Mutating a nanobody against an MmcQ/YjbR family DNA-binding protein

The starting design was a nanobody (VHH) that rested all three CDR loops and part of its framework on an MmcQ/YjbR family DNA-binding protein from Phyllobacteriaceae.

Target sequence: MMTEEDFRALALSMPQTVEDSHFDVADFRVGGHIFATFRTQDGRAVVKLSPEEQILFREQAEALFTPVPGSWGEKGWTMIALEKIEPDLLRQAMHLAWRSVAPRALL

Starting nanobody: QVQLQESGGGLVQPGGSLRLSCAASGFTLSEDTLRWYRQAPGEEREFVAFISWDGSRTNYADSVKGRFTISRDNGKNTLYLQMNSLKPEDTAVYFCVAVDLLGEASWGQGTQVTVSS

This is the structural model for those sequences.
Amino acid sequence: MMTEEDFRALALSMPQTVEDSHFDVADFRVGGHIFATFRTQDGRAVVKLSPEEQILFREQAEALFTPVPGSWGEKGWTMIALEKIEPDLLRQAMHLAWRSVAPRALL
Amino acid sequence: QVQLQESGGGLVQPGGSLRLSCAASGFTLSEDTLRWYRQAPGEEREFVAFISWDGSRTNYADSVKGRFTISRDNGKNTLYLQMNSLKPEDTAVYFCVAVDLLGEASWGQGTQVTVSS
């Protein structure tokens, strides 16, 4: 079982990641682009996967990865079941999300 | 672009009730969390109530707990605030706010609630 603090720490462990927030939504950015969010009032953890990556992770563990409803989910934004996910799997998803928006110089 | 329009405000006596509505047009609210804020003259906007995108979680400012109830009807693309046991200190312009996945907010125009004898 991973917590909000675990999710936050993992996101911030990605190179040159900074945290910002608006209302109750924490966002995690590299190069000014958001790759993960956490909404504290409902505990919603989200990472930015590609649509293809979203499909692949769901094939491995459908119960852990749920597309955000509507157009966000169609673009690959994916809710994470923190209470069920193992740290290594979350790290894989988080790293892919970070890579999807990271400046080329960091890759 | 989401446009939000509040309605249901008005003048009511202390102890009375009002039900505010907030309707969205041009976009669906089902992906957003929704909130009510209020602003009295000369004061900063203050949080009133929150409801999660699926309605499973709600939260209230201490000053309104037990008196106000937030709800949503995603089928009608509408947010509500039931206000009971109104007090003069509840007098304010009430705003609905929709907040998307990234924390970006869309604000309504506001509806005046006045609690006065």

Residues were numbered sequentially along each chain, without an antibody scheme. The nanobody gathered Arg35, Tyr37, Val97, Val99, Ala105 and Trp107 around target Phe23, while Leu101 and Leu102 of CDR3 lay on a hydrophobic patch formed by target Ile34, Val46, Trp72 and Trp77. CDR1 and CDR2 covered a more polar area of the target, comprising Arg39, Gln41, Asp42 and Arg44, and reached its loop at Pro69. Every structure was a computer model, and every effect on binding was predicted from such models rather than measured. Each step mutated the incumbent, the best design up to that point.

Step 1. Gly103Ser added a small side chain in CDR3, where glycine had only grazed target His22, Phe23 and Val25. The mutant was predicted to bind more weakly than the starting design. It could not be placed reliably on the target, so its contacts were unknown. The position may have had little spare room, or required a backbone shape that glycine adopts most easily.

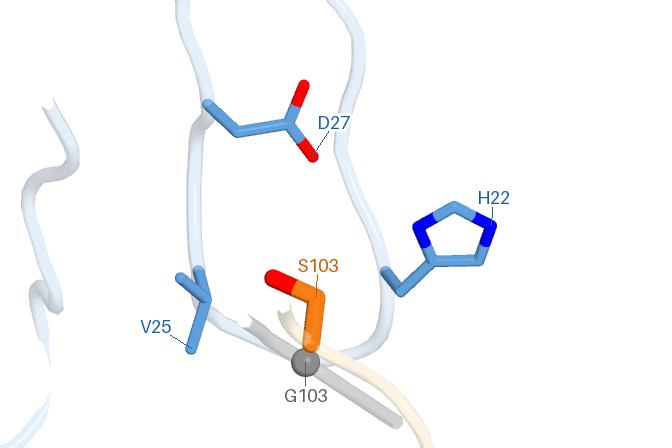
Gly103Ser near target His22, Val25 and Asp27, with the old side chain in gray, the new one in orange and target residues in blue. Here and below, any dashes link polar atoms that lie close in one sampled model; the text counts only contacts that most of the models share.

Step 2. Arg35Leu in CDR1 was combined with Gly103Arg and Ala105Phe in CDR3. All three original residues bordered target Phe23, and Arg35 also formed a salt bridge with target Asp24. Predicted binding weakened, and no dependable complex emerged. Losing the charge pair or crowding Phe23 with larger side chains could each have been responsible.

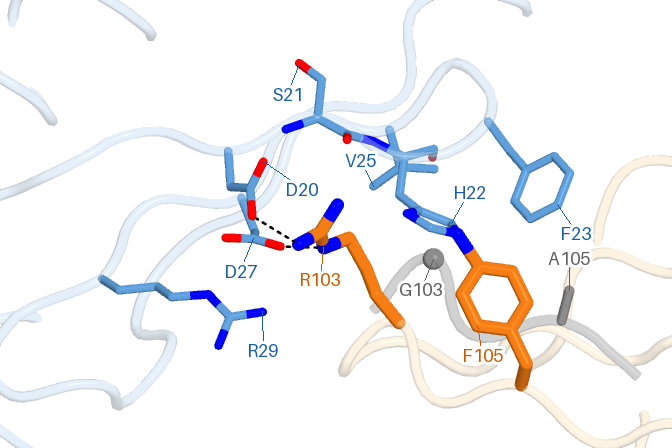
Gly103Arg and Ala105Phe, with target residues including His22, Phe23 and Val25.

Step 3. Glu31Leu, Val99Tyr and Leu102Gln were made together. In CDR1, Glu31 had touched target Pro69 and hydrogen-bonded to the backbone of Gly70; Val99 had met target Phe23, and Leu102 target Ile34, Trp72 and Trp77. This variant was predicted to bind more weakly. Its placement was uncertain. A polar amide on the hydrophobic patch was a plausible cost, but it could not be separated from the other mutations.

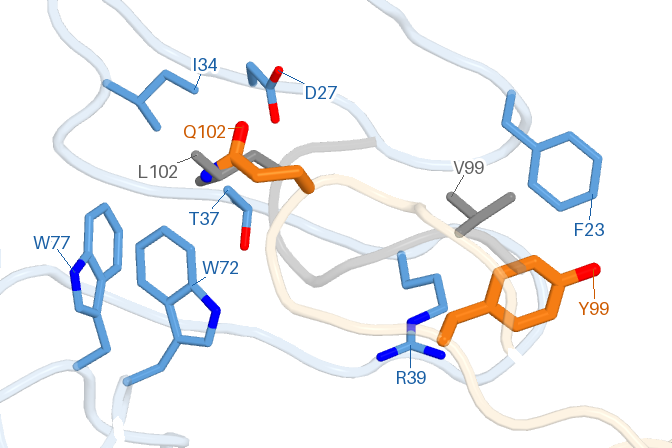
Leu102Gln and Val99Tyr, with target residues including Phe23, Ile34, Trp72 and Trp77.

Step 4. Trp53Met replaced the CDR2 ring lying against target Arg44 and Pro69, and Leu102Val shortened a side chain on the hydrophobic patch. Weaker binding was predicted, with no trustworthy geometry to inspect. Both replacements were smaller and may have left gaps in the packing.

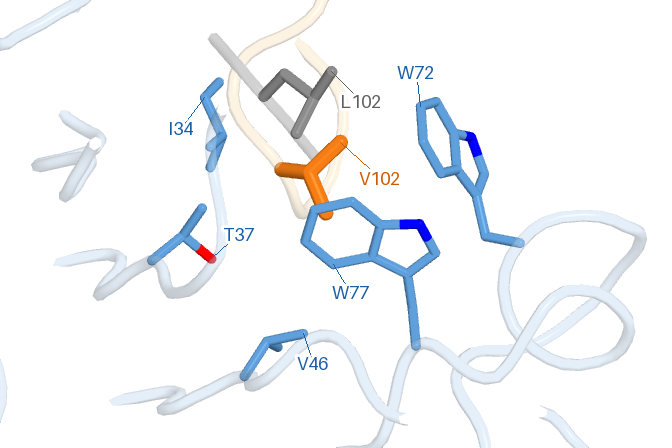
Leu102Val among target Ile34, Thr37, Val46, Trp72 and Trp77.

Step 5. Arg57Ile, Leu101Tyr and Gly103Leu altered, respectively, a CDR2 contact with target Asp42, a contact with target Val46, Trp72 and Trp77, and the glycine beside target His22. The combination was expected to bind more weakly than the incumbent. The model settled on no clear arrangement, so excess bulk in CDR3 was only a possible explanation.

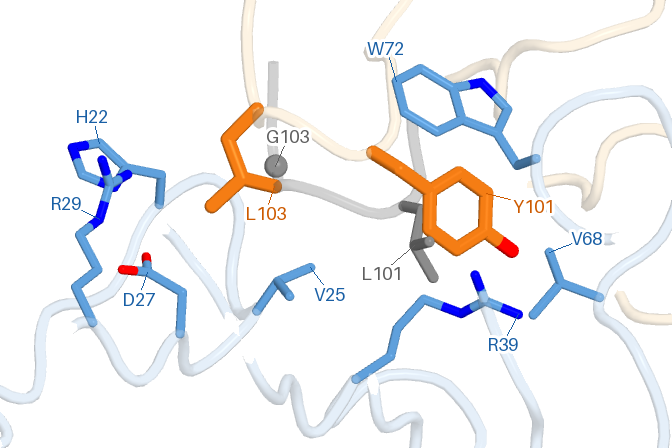
Leu101Tyr and Gly103Leu, with target residues including His22, Val25, Val68 and Trp72.

Step 6. Glu31Gly alone removed the side chain that reached target Pro69 and Gly70. Binding was predicted to be weaker, and the bound position was unresolved. Glycine left no side chain to rest against that target loop and may also have made CDR1 too flexible.

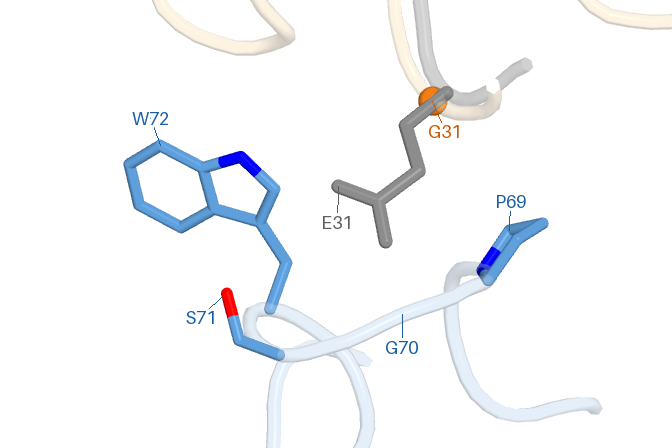
Glu31Gly beside target Pro69, Gly70, Ser71 and Trp72.

Step 7. Leu102Pro and Ala105Leu changed the CDR3 residues facing the hydrophobic patch and target Phe23, respectively. The pair was predicted to bind more weakly and gave no reliable complex. Proline may have bent the loop while giving up leucine's reach, although the larger residue at position 105 could also have interfered.

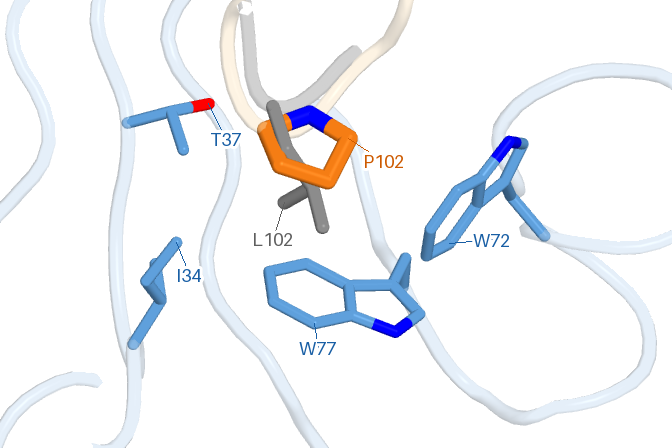
Leu102Pro with target Ile34, Thr37, Trp72 and Trp77.

Step 8. Arg57Thr, still on the starting design, exchanged a long, positive side chain against target Asp42 for a short, neutral one. The mutant was predicted to bind more tightly and became the incumbent. Thr57 kept the Asp42 contact, while nanobody Glu31 gained a hydrogen bond to target Ser71 and left Pro69. Arginine had shown no salt bridge to Asp42, so threonine perhaps supplied similar packing with less flexibility to lose on binding.

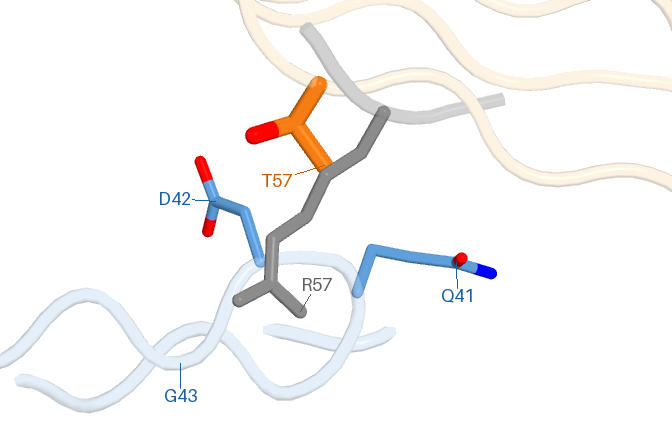
Arg57Thr beside target Gln41, Asp42 and Gly43.

Step 9. Arg35Ala truncated the salt-bridge partner of target Asp24, and Thr57Ser took a methyl group from the residue against target Asp42. The result was predicted to bind far more weakly, and its contacts could not be assigned. The missing salt bridge seemed the likelier cause, in keeping with step 2, but neither step changed Arg35 alone.

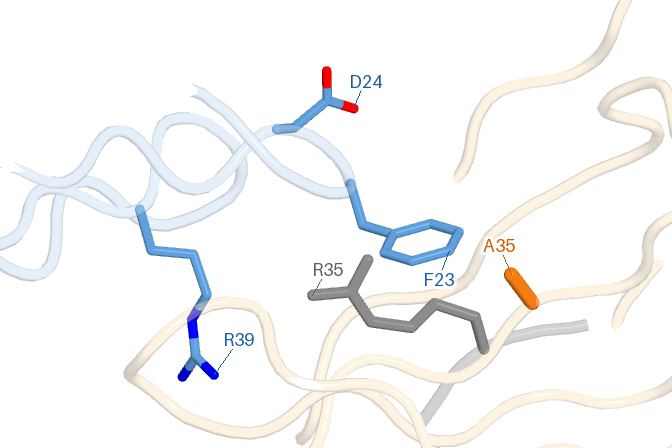
Arg35Ala with target Phe23, Asp24 and Arg39.

Step 10. Asn59Leu replaced a CDR2 amide that, in the incumbent, hydrogen-bonded to both the backbone and the side chain of target Gln41. The prediction was for weaker binding. Leu59 still lay against Gln41 but could not form those bonds, suggesting that nonpolar contact alone was a poor substitute.

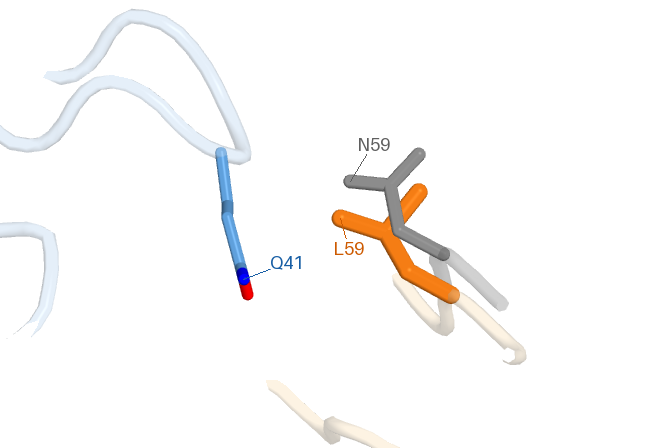
Asn59Leu beside target Gln41.

Step 11. Ser30Asp and Glu31Ala in CDR1 accompanied Trp53Tyr in CDR2. Ser30 had lacked a steady contact, Glu31 had touched target Gly70 and hydrogen-bonded to Ser71, and Trp53 had rested on target Pro69 and Met79. Tighter binding was predicted, and all three mutations joined Thr57 in the incumbent. Asp30 and Ala31 both met Pro69, while Tyr53 touched target Arg44 as well as Pro69 and Met79. The smaller residues at 31 and 53 may have let the loops fit more closely around the proline, with alanine retaining a methyl group that glycine had lacked.

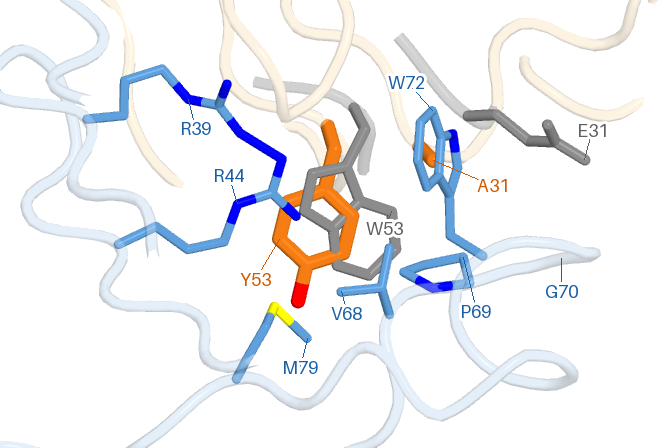
Trp53Tyr and Glu31Ala, with target residues including Arg44, Pro69, Gly70 and Met79.

Step 12. Leu102Asn put an amide of similar size in place of the leucine against target Ile34, Trp72 and Trp77. This single mutant was predicted to bind far more weakly. No credible binding arrangement was found. Burying an amide among nonpolar groups costs it its hydrogen bonds to water, so the result pointed to a need for hydrophobic packing at this position.

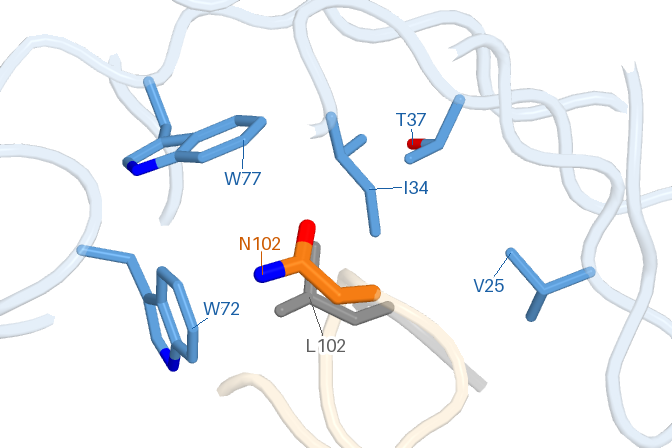
Leu102Asn among target Val25, Ile34, Thr37, Trp72 and Trp77.

Step 13. Leu101Ile and Glu104Arg both fell in CDR3. Leu101 had contacted target Val46, Trp72 and Trp77 and bonded through its backbone to target Thr37, whereas Glu104 had no consistent partner. The design was predicted to bind more tightly, and both mutations were kept. Ile101 preserved the backbone bond and the tryptophan contacts, trading Val46 for target Val68. Arg104 only brushed Trp72, and nanobody Arg35 came close to the like-charged target Arg39. Isoleucine may have fitted the patch better, but the contacts did not clearly explain the gain.

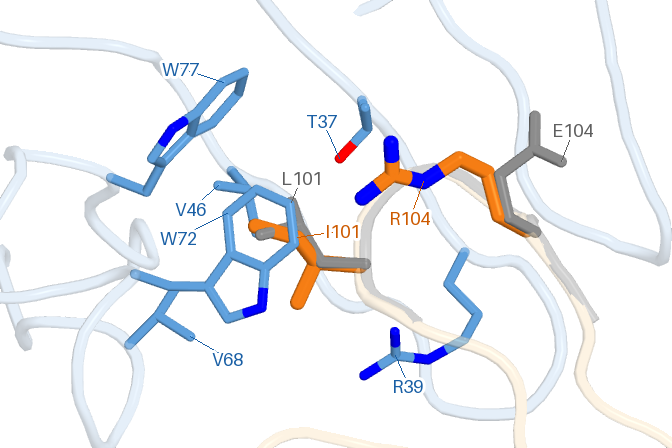
Leu101Ile and Glu104Arg, with target residues including Val46, Val68, Trp72 and Trp77.

Step 14. Leu29Ile, Phe50Asp and Val99Thr changed one residue in each CDR. Leu29 had no steady contact, Phe50 had leaned on target Gln41 and Asp42, and Val99 on target Phe23. Predicted binding tightened, making this the incumbent. Ile29 still had no steady partner, Asp50 hydrogen-bonded to Gln41, and Thr99 kept Phe23 while bonding to target Arg39 through both backbone and side chain. Elsewhere in the nanobody, Thr33 gained a hydrogen bond to Arg39 and contact with Gln41, the Ala31 backbone bonded to target Arg44, and Asn59 lost its bonds to Gln41. Short polar residues probably suited this polar surface, though no single mutation could be credited.

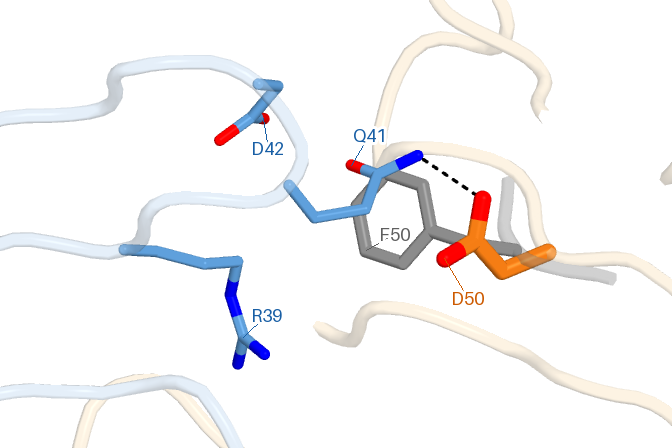
Phe50Asp with target Arg39, Gln41 and Asp42.

Step 15. Asp30Gly and Thr33Ile in CDR1 were paired with the reversion Tyr53Trp. Asp30 had touched target Pro69, Thr33 had hydrogen-bonded to target Arg39 and touched Gln41, and Tyr53 had spanned target Arg44, Pro69 and Met79. Much weaker binding was predicted. Gly30 scarcely reached Pro69, Ile33 touched target Arg39, Gln41 and Asp42 without the hydrogen bond, and Trp53 retained only Pro69. The nanobody's Ala31 backbone switched from Arg44 to Arg39, and its Ser52 left Asp42. These losses apparently outweighed any relief from nanobody Arg35 no longer lying close to Arg39.

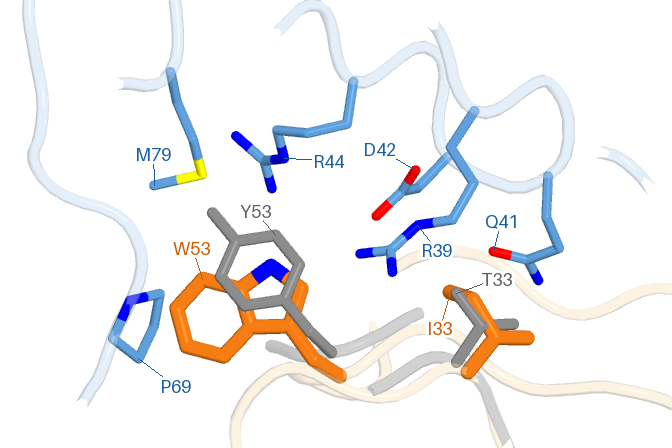
Tyr53Trp and Thr33Ile, with target residues including Arg39, Gln41, Arg44 and Pro69.

Step 16. Asp30His, Thr33Phe and Arg104Trp introduced rings where the incumbent touched target Pro69, hydrogen-bonded to Arg39 and skimmed Trp72, respectively. The variant was predicted to bind far more weakly and could not be positioned with confidence. Phenylalanine lacked threonine's hydroxyl and may have crowded Arg39, but the other two rings could have contributed.

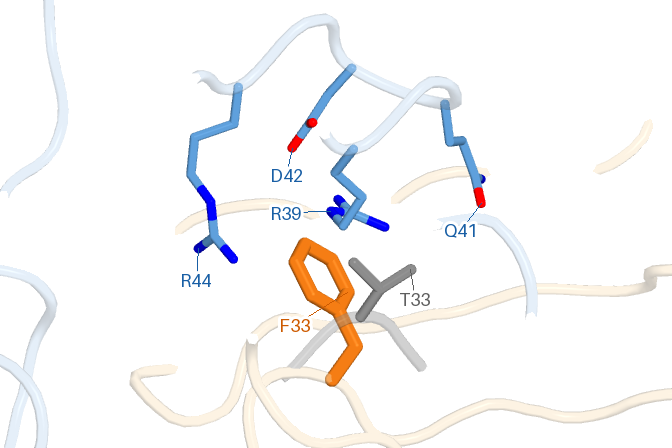
Thr33Phe with target Arg39, Gln41, Asp42 and Arg44.

Step 17. Asp100Thr removed the charge from a CDR3 residue that lay against target Trp72 and bonded through its backbone to target Arg39. Binding was computed to be far weaker. The nanobody sat differently on the target, with Thr100 touching and hydrogen-bonding to target Asp27. Aspartate may have supported the earlier arrangement by shaping CDR3 or offsetting nearby positive charge.

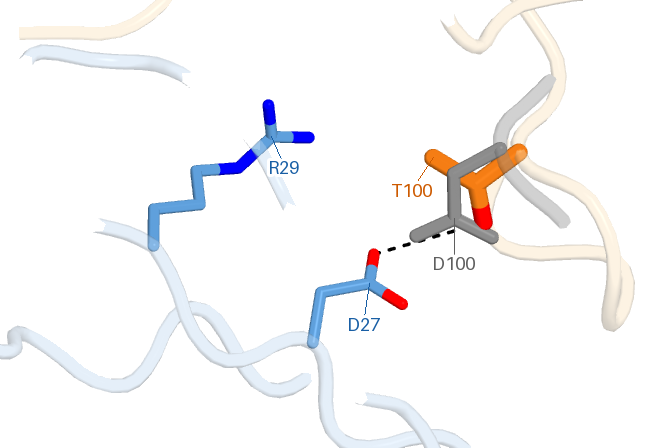
Asp100Thr near target Asp27 and Arg29, with the old nanobody laid onto the new pose.

The best design overall was the incumbent from step 14, which was predicted to bind far more tightly than the start and had a confidently modelled interface. It carried Leu29Ile, Ser30Asp, Glu31Ala, Phe50Asp, Trp53Tyr, Arg57Thr, Val99Thr, Leu101Ile and Glu104Arg.

Final nanobody: QVQLQESGGGLVQPGGSLRLSCAASGFTIDADTLRWYRQAPGEEREFVADISYDGSTTNYADSVKGRFTISRDNGKNTLYLQMNSLKPEDTAVYFCVATDILGRASWGQGTQVTVSS

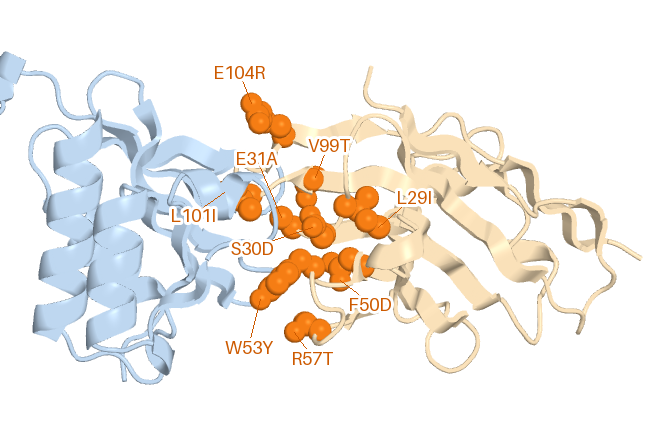
The whole final complex, with the target in pale blue, the nanobody in pale orange and side chains that differ from the start as orange spheres.

The predictions favored a binder with aliphatic side chains against target Trp72 and Trp77, namely isoleucine or leucine at 101 and leucine at 102, flanked by Asp100 and Gly103. Around target Phe23, the favored design kept Tyr37, Ala105 and Trp107, together with Arg35 and its salt bridge to target Asp24. The target's Arg39, Gln41 and Asp42 were best met by short polar residues: Thr33, Asp50, Thr57 and Thr99. At target Pro69, the preferred combination was Asp30, Ala31 and Tyr53. Of the retained mutations, only Arg57Thr was tested alone, so the others were supported as sets.

Single mutations argued against a polar residue at binder position 102, threonine at 100, even a small side chain at 103, glycine at 31 and leucine at 59. Combined mutations argued, less directly, against removing Arg35, placing larger hydrophobic residues at 33 and adding bulk around target Phe23.